The starting design is a 63-residue minibinder modelled against the GrdX protein from Lactobacillales.

Target sequence: MKIITNNPLVAKEIDNIPIDFIEGSYRDVLLKAHRDIVENSYALLTHPLSGSIKPNETVYKSIIVAPQKSHSVDMESLVIVEKAIDVYDHFQEMRKTPDWNERILEDFAVVDFHIIQGAISQIQVPPRYL

Starting design: MTLEEAIELYGAYVRVFEYVEIDEEEEKYLKKVYGSPKEDFKYHHKQALRLLIKAIKEEEEKQ

Predicted starting complex, target first:
């Protein structure tokens, strides 16, 4: 599996999972996930909207994907990521991403990082009780 | 995690929830297409609180 992320804190602090670092927006992270699903037979392990209150205002996003054994497209992942792009664009049409200062960007990065750490823990240690 | 890290994490969640305001219509839209954004965020915020409480107890045991 790998992490697709634009969050520099994730790229810096996570060293045991391959990082696909995106120098770009949340939308660029979604587009890379879409490309990997369509072209490289990846499936989503996390929801691309998780933790984002309003997607286009939340600056940083991390997504976990894993390759499938099959070379076919995972249609569930495709529907999810395409809807996530539509949701992002819906909010972007109403209001542009604010020009957040550095302190606010740090808070977004910390929150995204800890959400993805929680997701990694769930994937690597299967729960016995859900 | 250290007490300092847990304080920073919890504080970051509090501040992010204040930065990103969502109105009733926006929340309705997200509920139709994804799920409850406030409840999803609150779940993660509560996990951060649990980490802070654990770090406080661990710091007290060192005294």

The binder's first helix lies along the target helix bearing Asp107, Phe108 and Val111, and the following loop meets target Ile53 and Lys54. Its second helix covers target Val87, His90 and Phe91, while its third reaches target Gly51, Ile53 and Ile115. Nothing here has been made or tested, so all structures and binding effects are computed. Each candidate is compared with the parent sequence, the best design up to that point.

The first candidate, V20H, is predicted to bind far more weakly. In the binder's loop, Val20 nestles among target Ile53, Lys54, Glu57 and Phe108. With histidine, no reliable binding arrangement emerges, perhaps because its larger, polar ring fits this niche poorly.

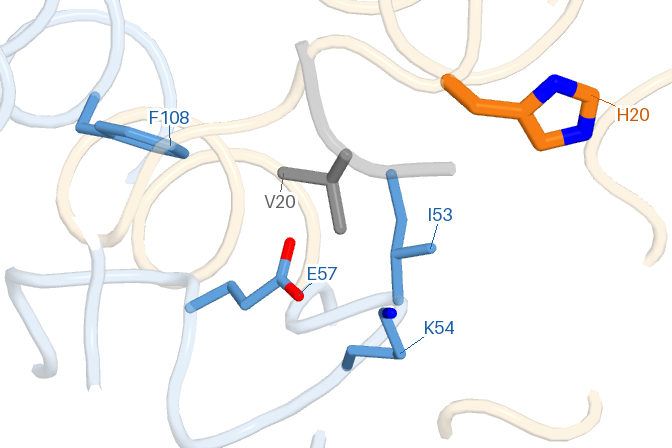
V20H overlaid on the parent's pose near target Ile53, Lys54, Glu57 and Phe108, with the old side chain gray, the new one orange and target residues blue. Each close-up shows one of several predicted models, with close polar atoms joined by dashes; the description keeps to bonds found in a majority of the models.

With H44Q, in the binder's third helix, the modelled interaction gets weaker. Glutamine touches target Ile115 just as histidine does, so the contacts leave the loss unexplained.

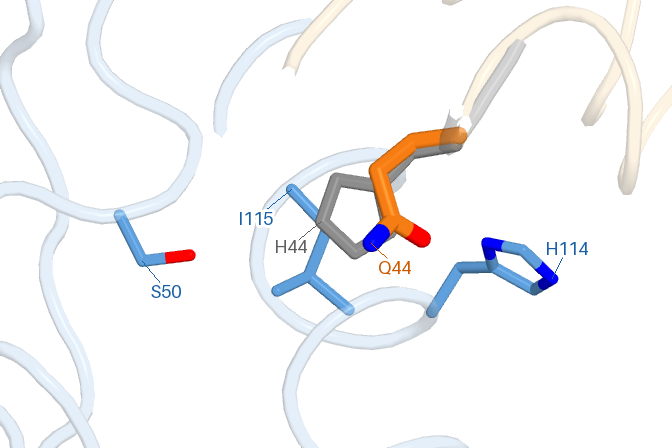
H44Q beside target Ser50, His114 and Ile115.

V20A makes the modelled interaction much weaker, and the binder cannot be placed with any certainty. Alanine probably leaves empty the space that valine fills between target Ile53 and Phe108.

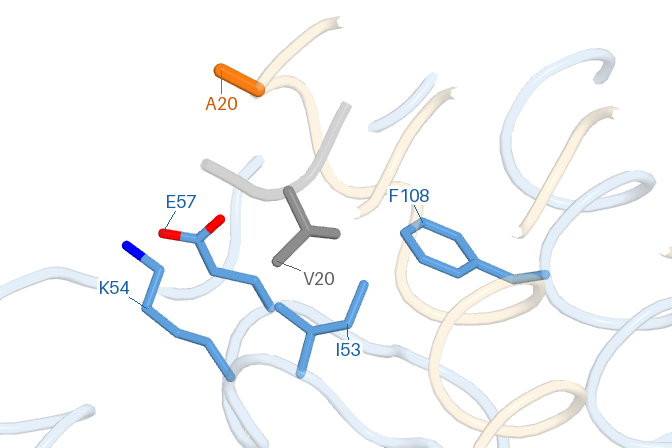
V20A superimposed on the parent's pose, with target Ile53, Lys54, Glu57 and Phe108.

Next comes L30K, and predicted binding weakens sharply. Leu30, in the binder's second helix, rests against target Phe91. Lysine gives this up and hydrogen bonds to the backbone of target Ser52 and Ile53, while binder Ile22 and Pro37 also lose contacts. The new bonds seem a poor trade for hydrophobic burial.

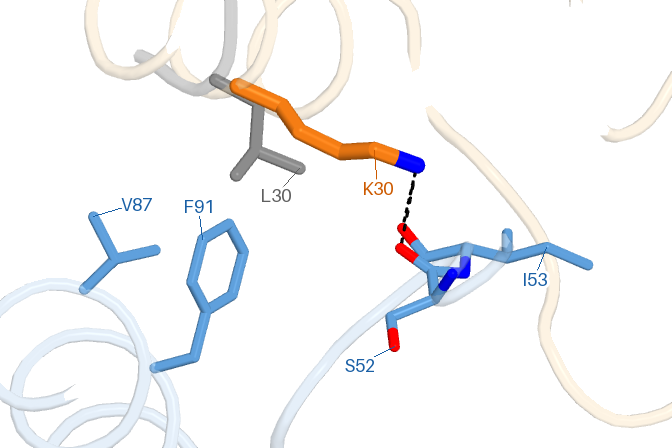
L30K among target Ser52, Ile53, Val87 and Phe91.

The V16N candidate is expected to bind more weakly. From the first helix, binder Val16 touches target Asp107, Phe108 and Val111, but asparagine keeps only Phe108. A polar amide is probably ill suited to this largely nonpolar patch.

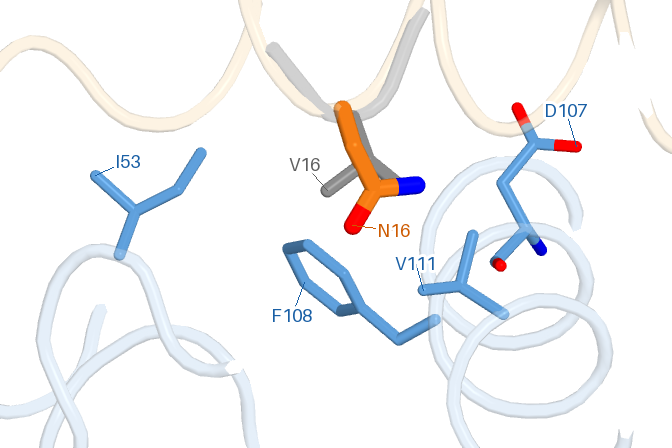
V16N with target Ile53, Asp107, Phe108 and Val111.

With H45M, the modelled interaction gets stronger. Neither residue at this third-helix position holds a lasting contact with the target, so the effect is presumably indirect. Elsewhere, binder Phe17 reaches target Ile53, binder Leu30 meets target Pro55, and binder Tyr34 gains a hydrogen bond to target Ser50. This candidate becomes the parent sequence.

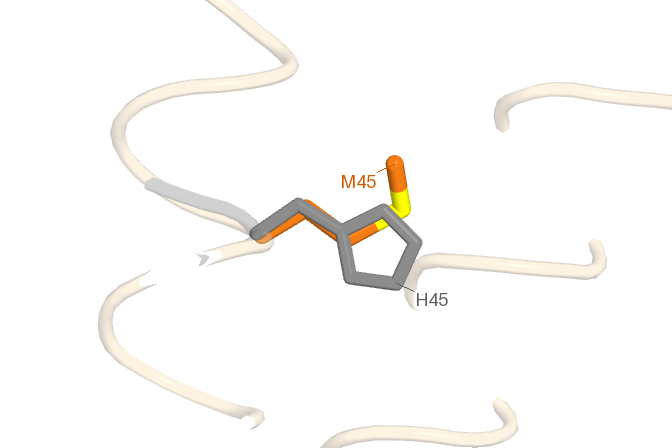
H45M, with no target residue near enough to be drawn.

E21N leaves predicted binding about the same. This binder loop position hydrogen bonds to target Lys54 through its backbone, which asparagine does as well as glutamate. The parent sequence keeps Glu21.

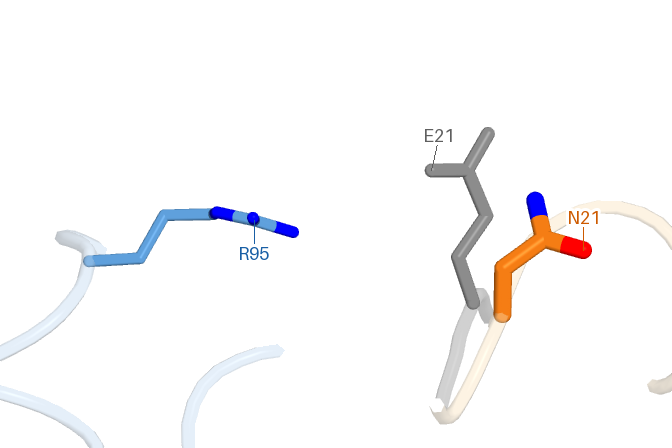
E21N near target Arg95.

For V33K, in the second helix, the modelled interaction hardly changes. Binder Val33 touches target Lys83 and Val87; lysine retains Val87, plausibly through its hydrocarbon stem. Binder Tyr34 loses its hold on target Ser50 at no evident cost. The edit is not kept.

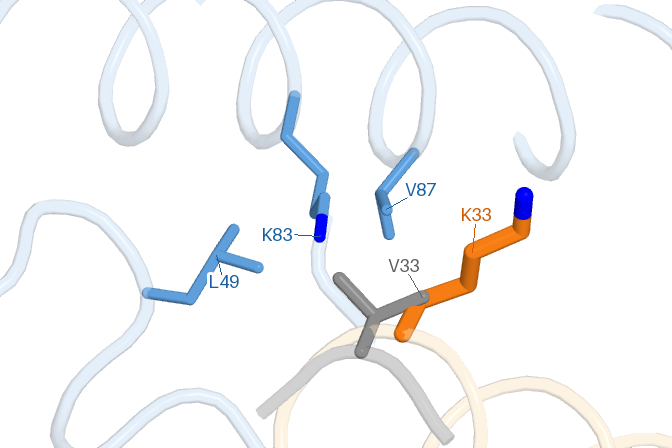
V33K alongside target Leu49, Lys83 and Val87.

A12W is predicted to bind more weakly. Like alanine, tryptophan sits against target Asp107 and Val110, and it adds a hydrogen bond to Asp107. Other contacts are reshuffled, however: binder Asp40 gains target Ser50, while binder Phe17 and Leu30 lose target Ile53 and Pro55. The bulky ring may disturb how the first helix settles.

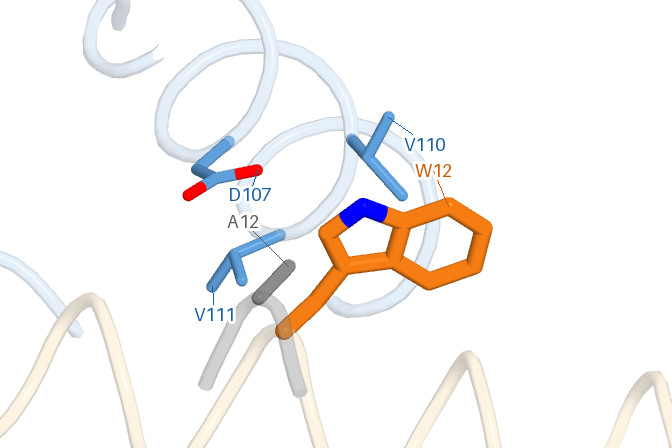
A12W facing target Asp107, Val110 and Val111.

Under V20T, the modelled interaction holds roughly steady. Threonine keeps valine's contacts with target Ile53 and Lys54, loses Phe108 and hydrogen bonds to Glu57. Its valine-like branched shape, and a partner for its hydroxyl, probably explain the tolerance. Val20 stays in the parent sequence.

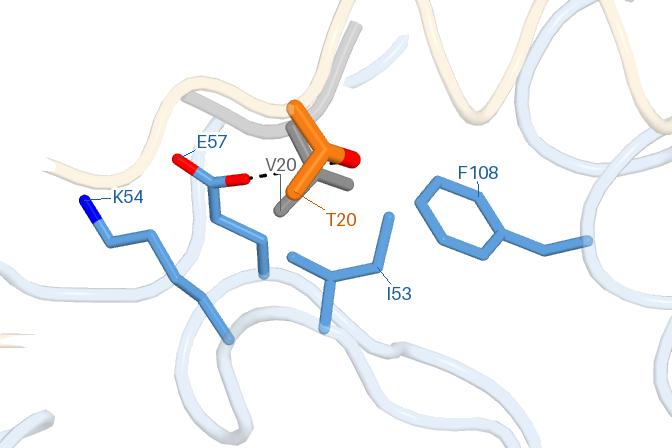
V20T amid target Ile53, Lys54, Glu57 and Phe108.

The V20R candidate is expected to bind much more weakly. Arginine forms a salt bridge with target Glu57 and a hydrogen bond to the backbone of target Ser52, but valine's snug contacts vanish and the binder shifts. Binder Phe17 and Ile22 both leave target Ile53. The side chain appears too long for the niche, whatever its charge offers.

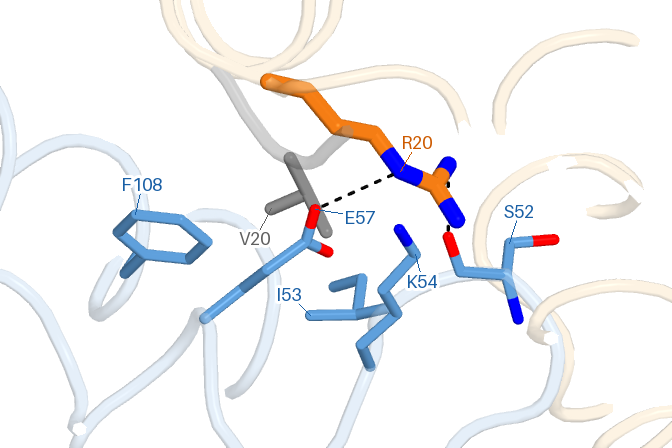
V20R with target Ser52, Ile53, Lys54, Glu57 and Phe108.

D40H makes little difference to predicted binding. Asp40, in the binder's third helix, hydrogen bonds to the backbone of target Gly51, whereas histidine finds no stable partner. That bond seems dispensable, though the parent sequence remains unchanged.

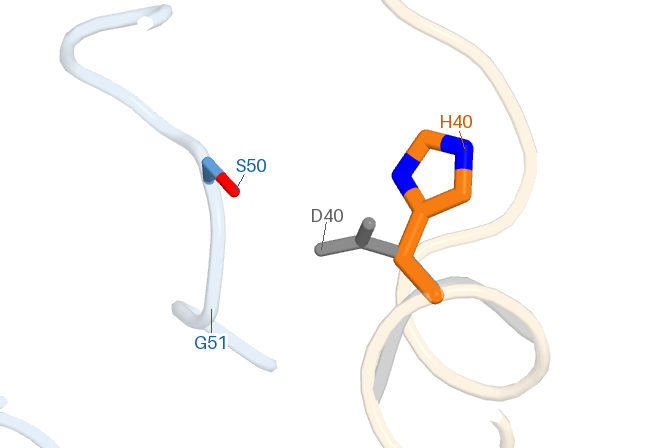
D40H next to target Ser50 and Gly51.

When R15Y and V20F are made together, the modelled interaction gets weaker. Binder Tyr15 still touches target Asp107 but cannot form arginine's salt bridge. Binder Phe20 reaches the same residues as valine, while binder Glu26 no longer lies snugly against target Lys54. The lost charge pair, crowding by the phenyl ring, or both could be responsible.

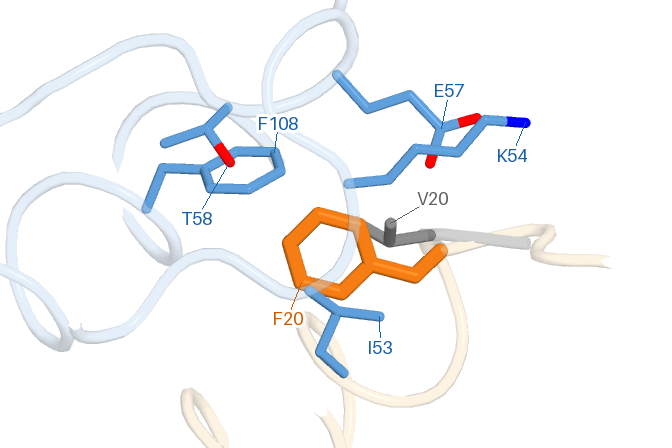
V20F surrounded by target Ile53, Lys54, Glu57, Thr58 and Phe108.

Another pair, A12I and F41Y, is predicted to bind more tightly. Binder Ile12 keeps alanine's contacts with target Asp107 and Val110, perhaps filling the space better without tryptophan's bulk. In the third helix, binder Tyr41 holds target Ile53 but loses phenylalanine's contact with Val111. Target Ser50 gains a contact with binder Asp40 and a hydrogen bond with binder His44, while losing one with binder Tyr34. Neither edit can be credited alone, and both enter the parent sequence.

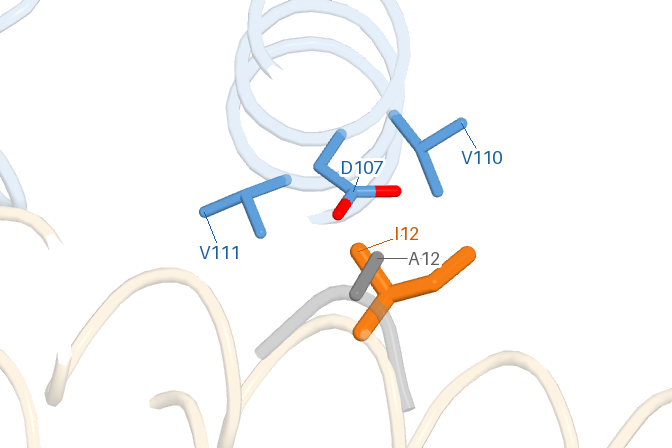
A12I against target Asp107, Val110 and Val111.

P37A also strengthens the modelled interaction. Early in the binder's third helix, alanine touches target Ile53 as proline does, and binder Phe17 loses its contact there. The contacts do not account for the gain, although alanine may let the backbone settle more freely. The edit is carried forward.

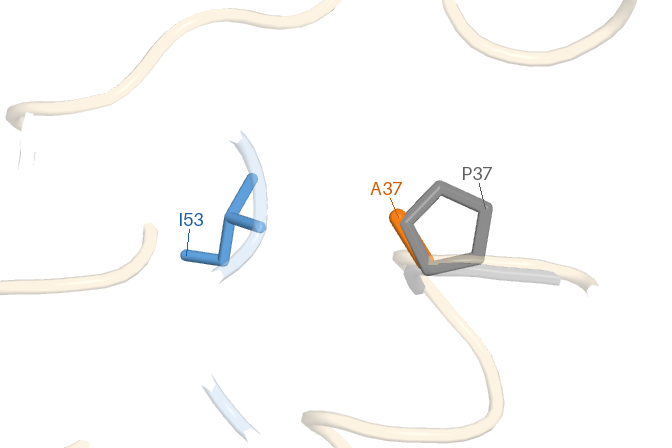
P37A beside target Ile53.

Predicted binding is essentially unchanged by Y43N. Binder Tyr43, in the third helix, only grazes target Gln122, and asparagine makes no persistent contact, so there seems little to lose. The parent sequence retains tyrosine.

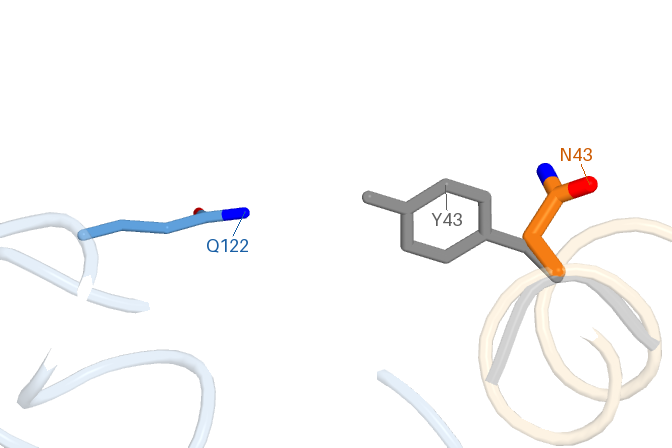
Y43N near target Gln122.

Combining Y19Q with E26L makes the modelled interaction far weaker. Binder Tyr19 lies against target Trp100, Ile104, Asp107 and Phe108 and hydrogen bonds to Asp107; glutamine keeps only Trp100 and Ile104. Binder Leu26 still touches target Lys54 and Phe91 but forfeits glutamate's salt bridges to Lys54 and Arg95. The bond from binder His44 to target Ser50 also goes. Either edit could be costly, and their shares cannot be separated.

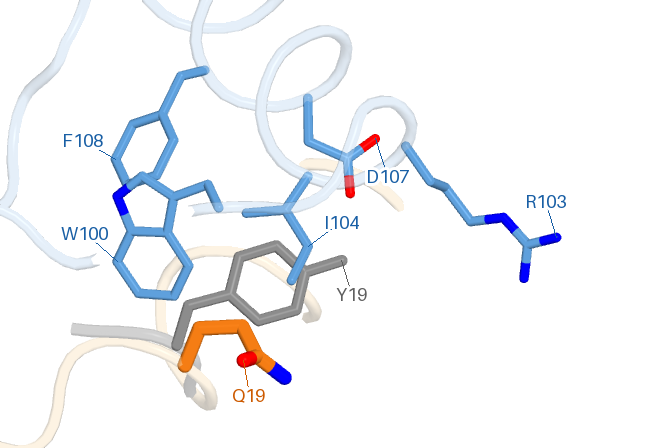
Y19Q with target Trp100, Arg103, Ile104, Asp107 and Phe108.

The best design overall carries A12I, P37A, F41Y and H45M. It is predicted to bind far more tightly than the starting design, with a confidently modelled interface.

Final design: MTLEEAIELYGIYVRVFEYVEIDEEEEKYLKKVYGSAKEDYKYHMKQALRLLIKAIKEEEEKQ

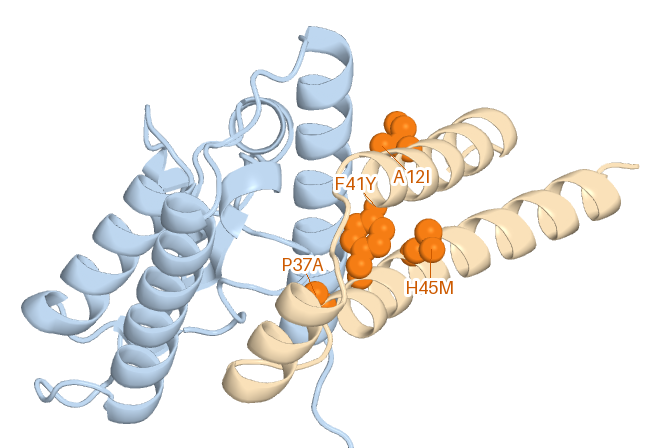
The whole final complex, with the target pale blue, the binder pale orange and side chains that differ from the start as orange spheres.

For this target, the predictions favor well-fitted hydrophobic side chains at the heart of the interface. Binder position 20, between target Ile53 and Phe108, wants a compact branched residue, valine or threonine, and fares much worse with alanine, histidine or arginine. Valine at binder position 16 and leucine at 30 cover target Phe108, Val111 and Phe91, and are best not traded for polar or charged groups.

Around this core, the predictions support keeping binder Tyr19 and Glu26, which are tested only together, and His44. Binder Arg15, paired with target Asp107, may also matter. They favor Ile12 and Tyr41 as a pair, alanine at 37 and methionine at 45, away from the target. Binder positions 21, 33, 40 and 43 each tolerate the replacement tried. The things to avoid are excess bulk, such as tryptophan at binder position 12, and a new hydrogen bond or salt bridge bought at the expense of close nonpolar contact.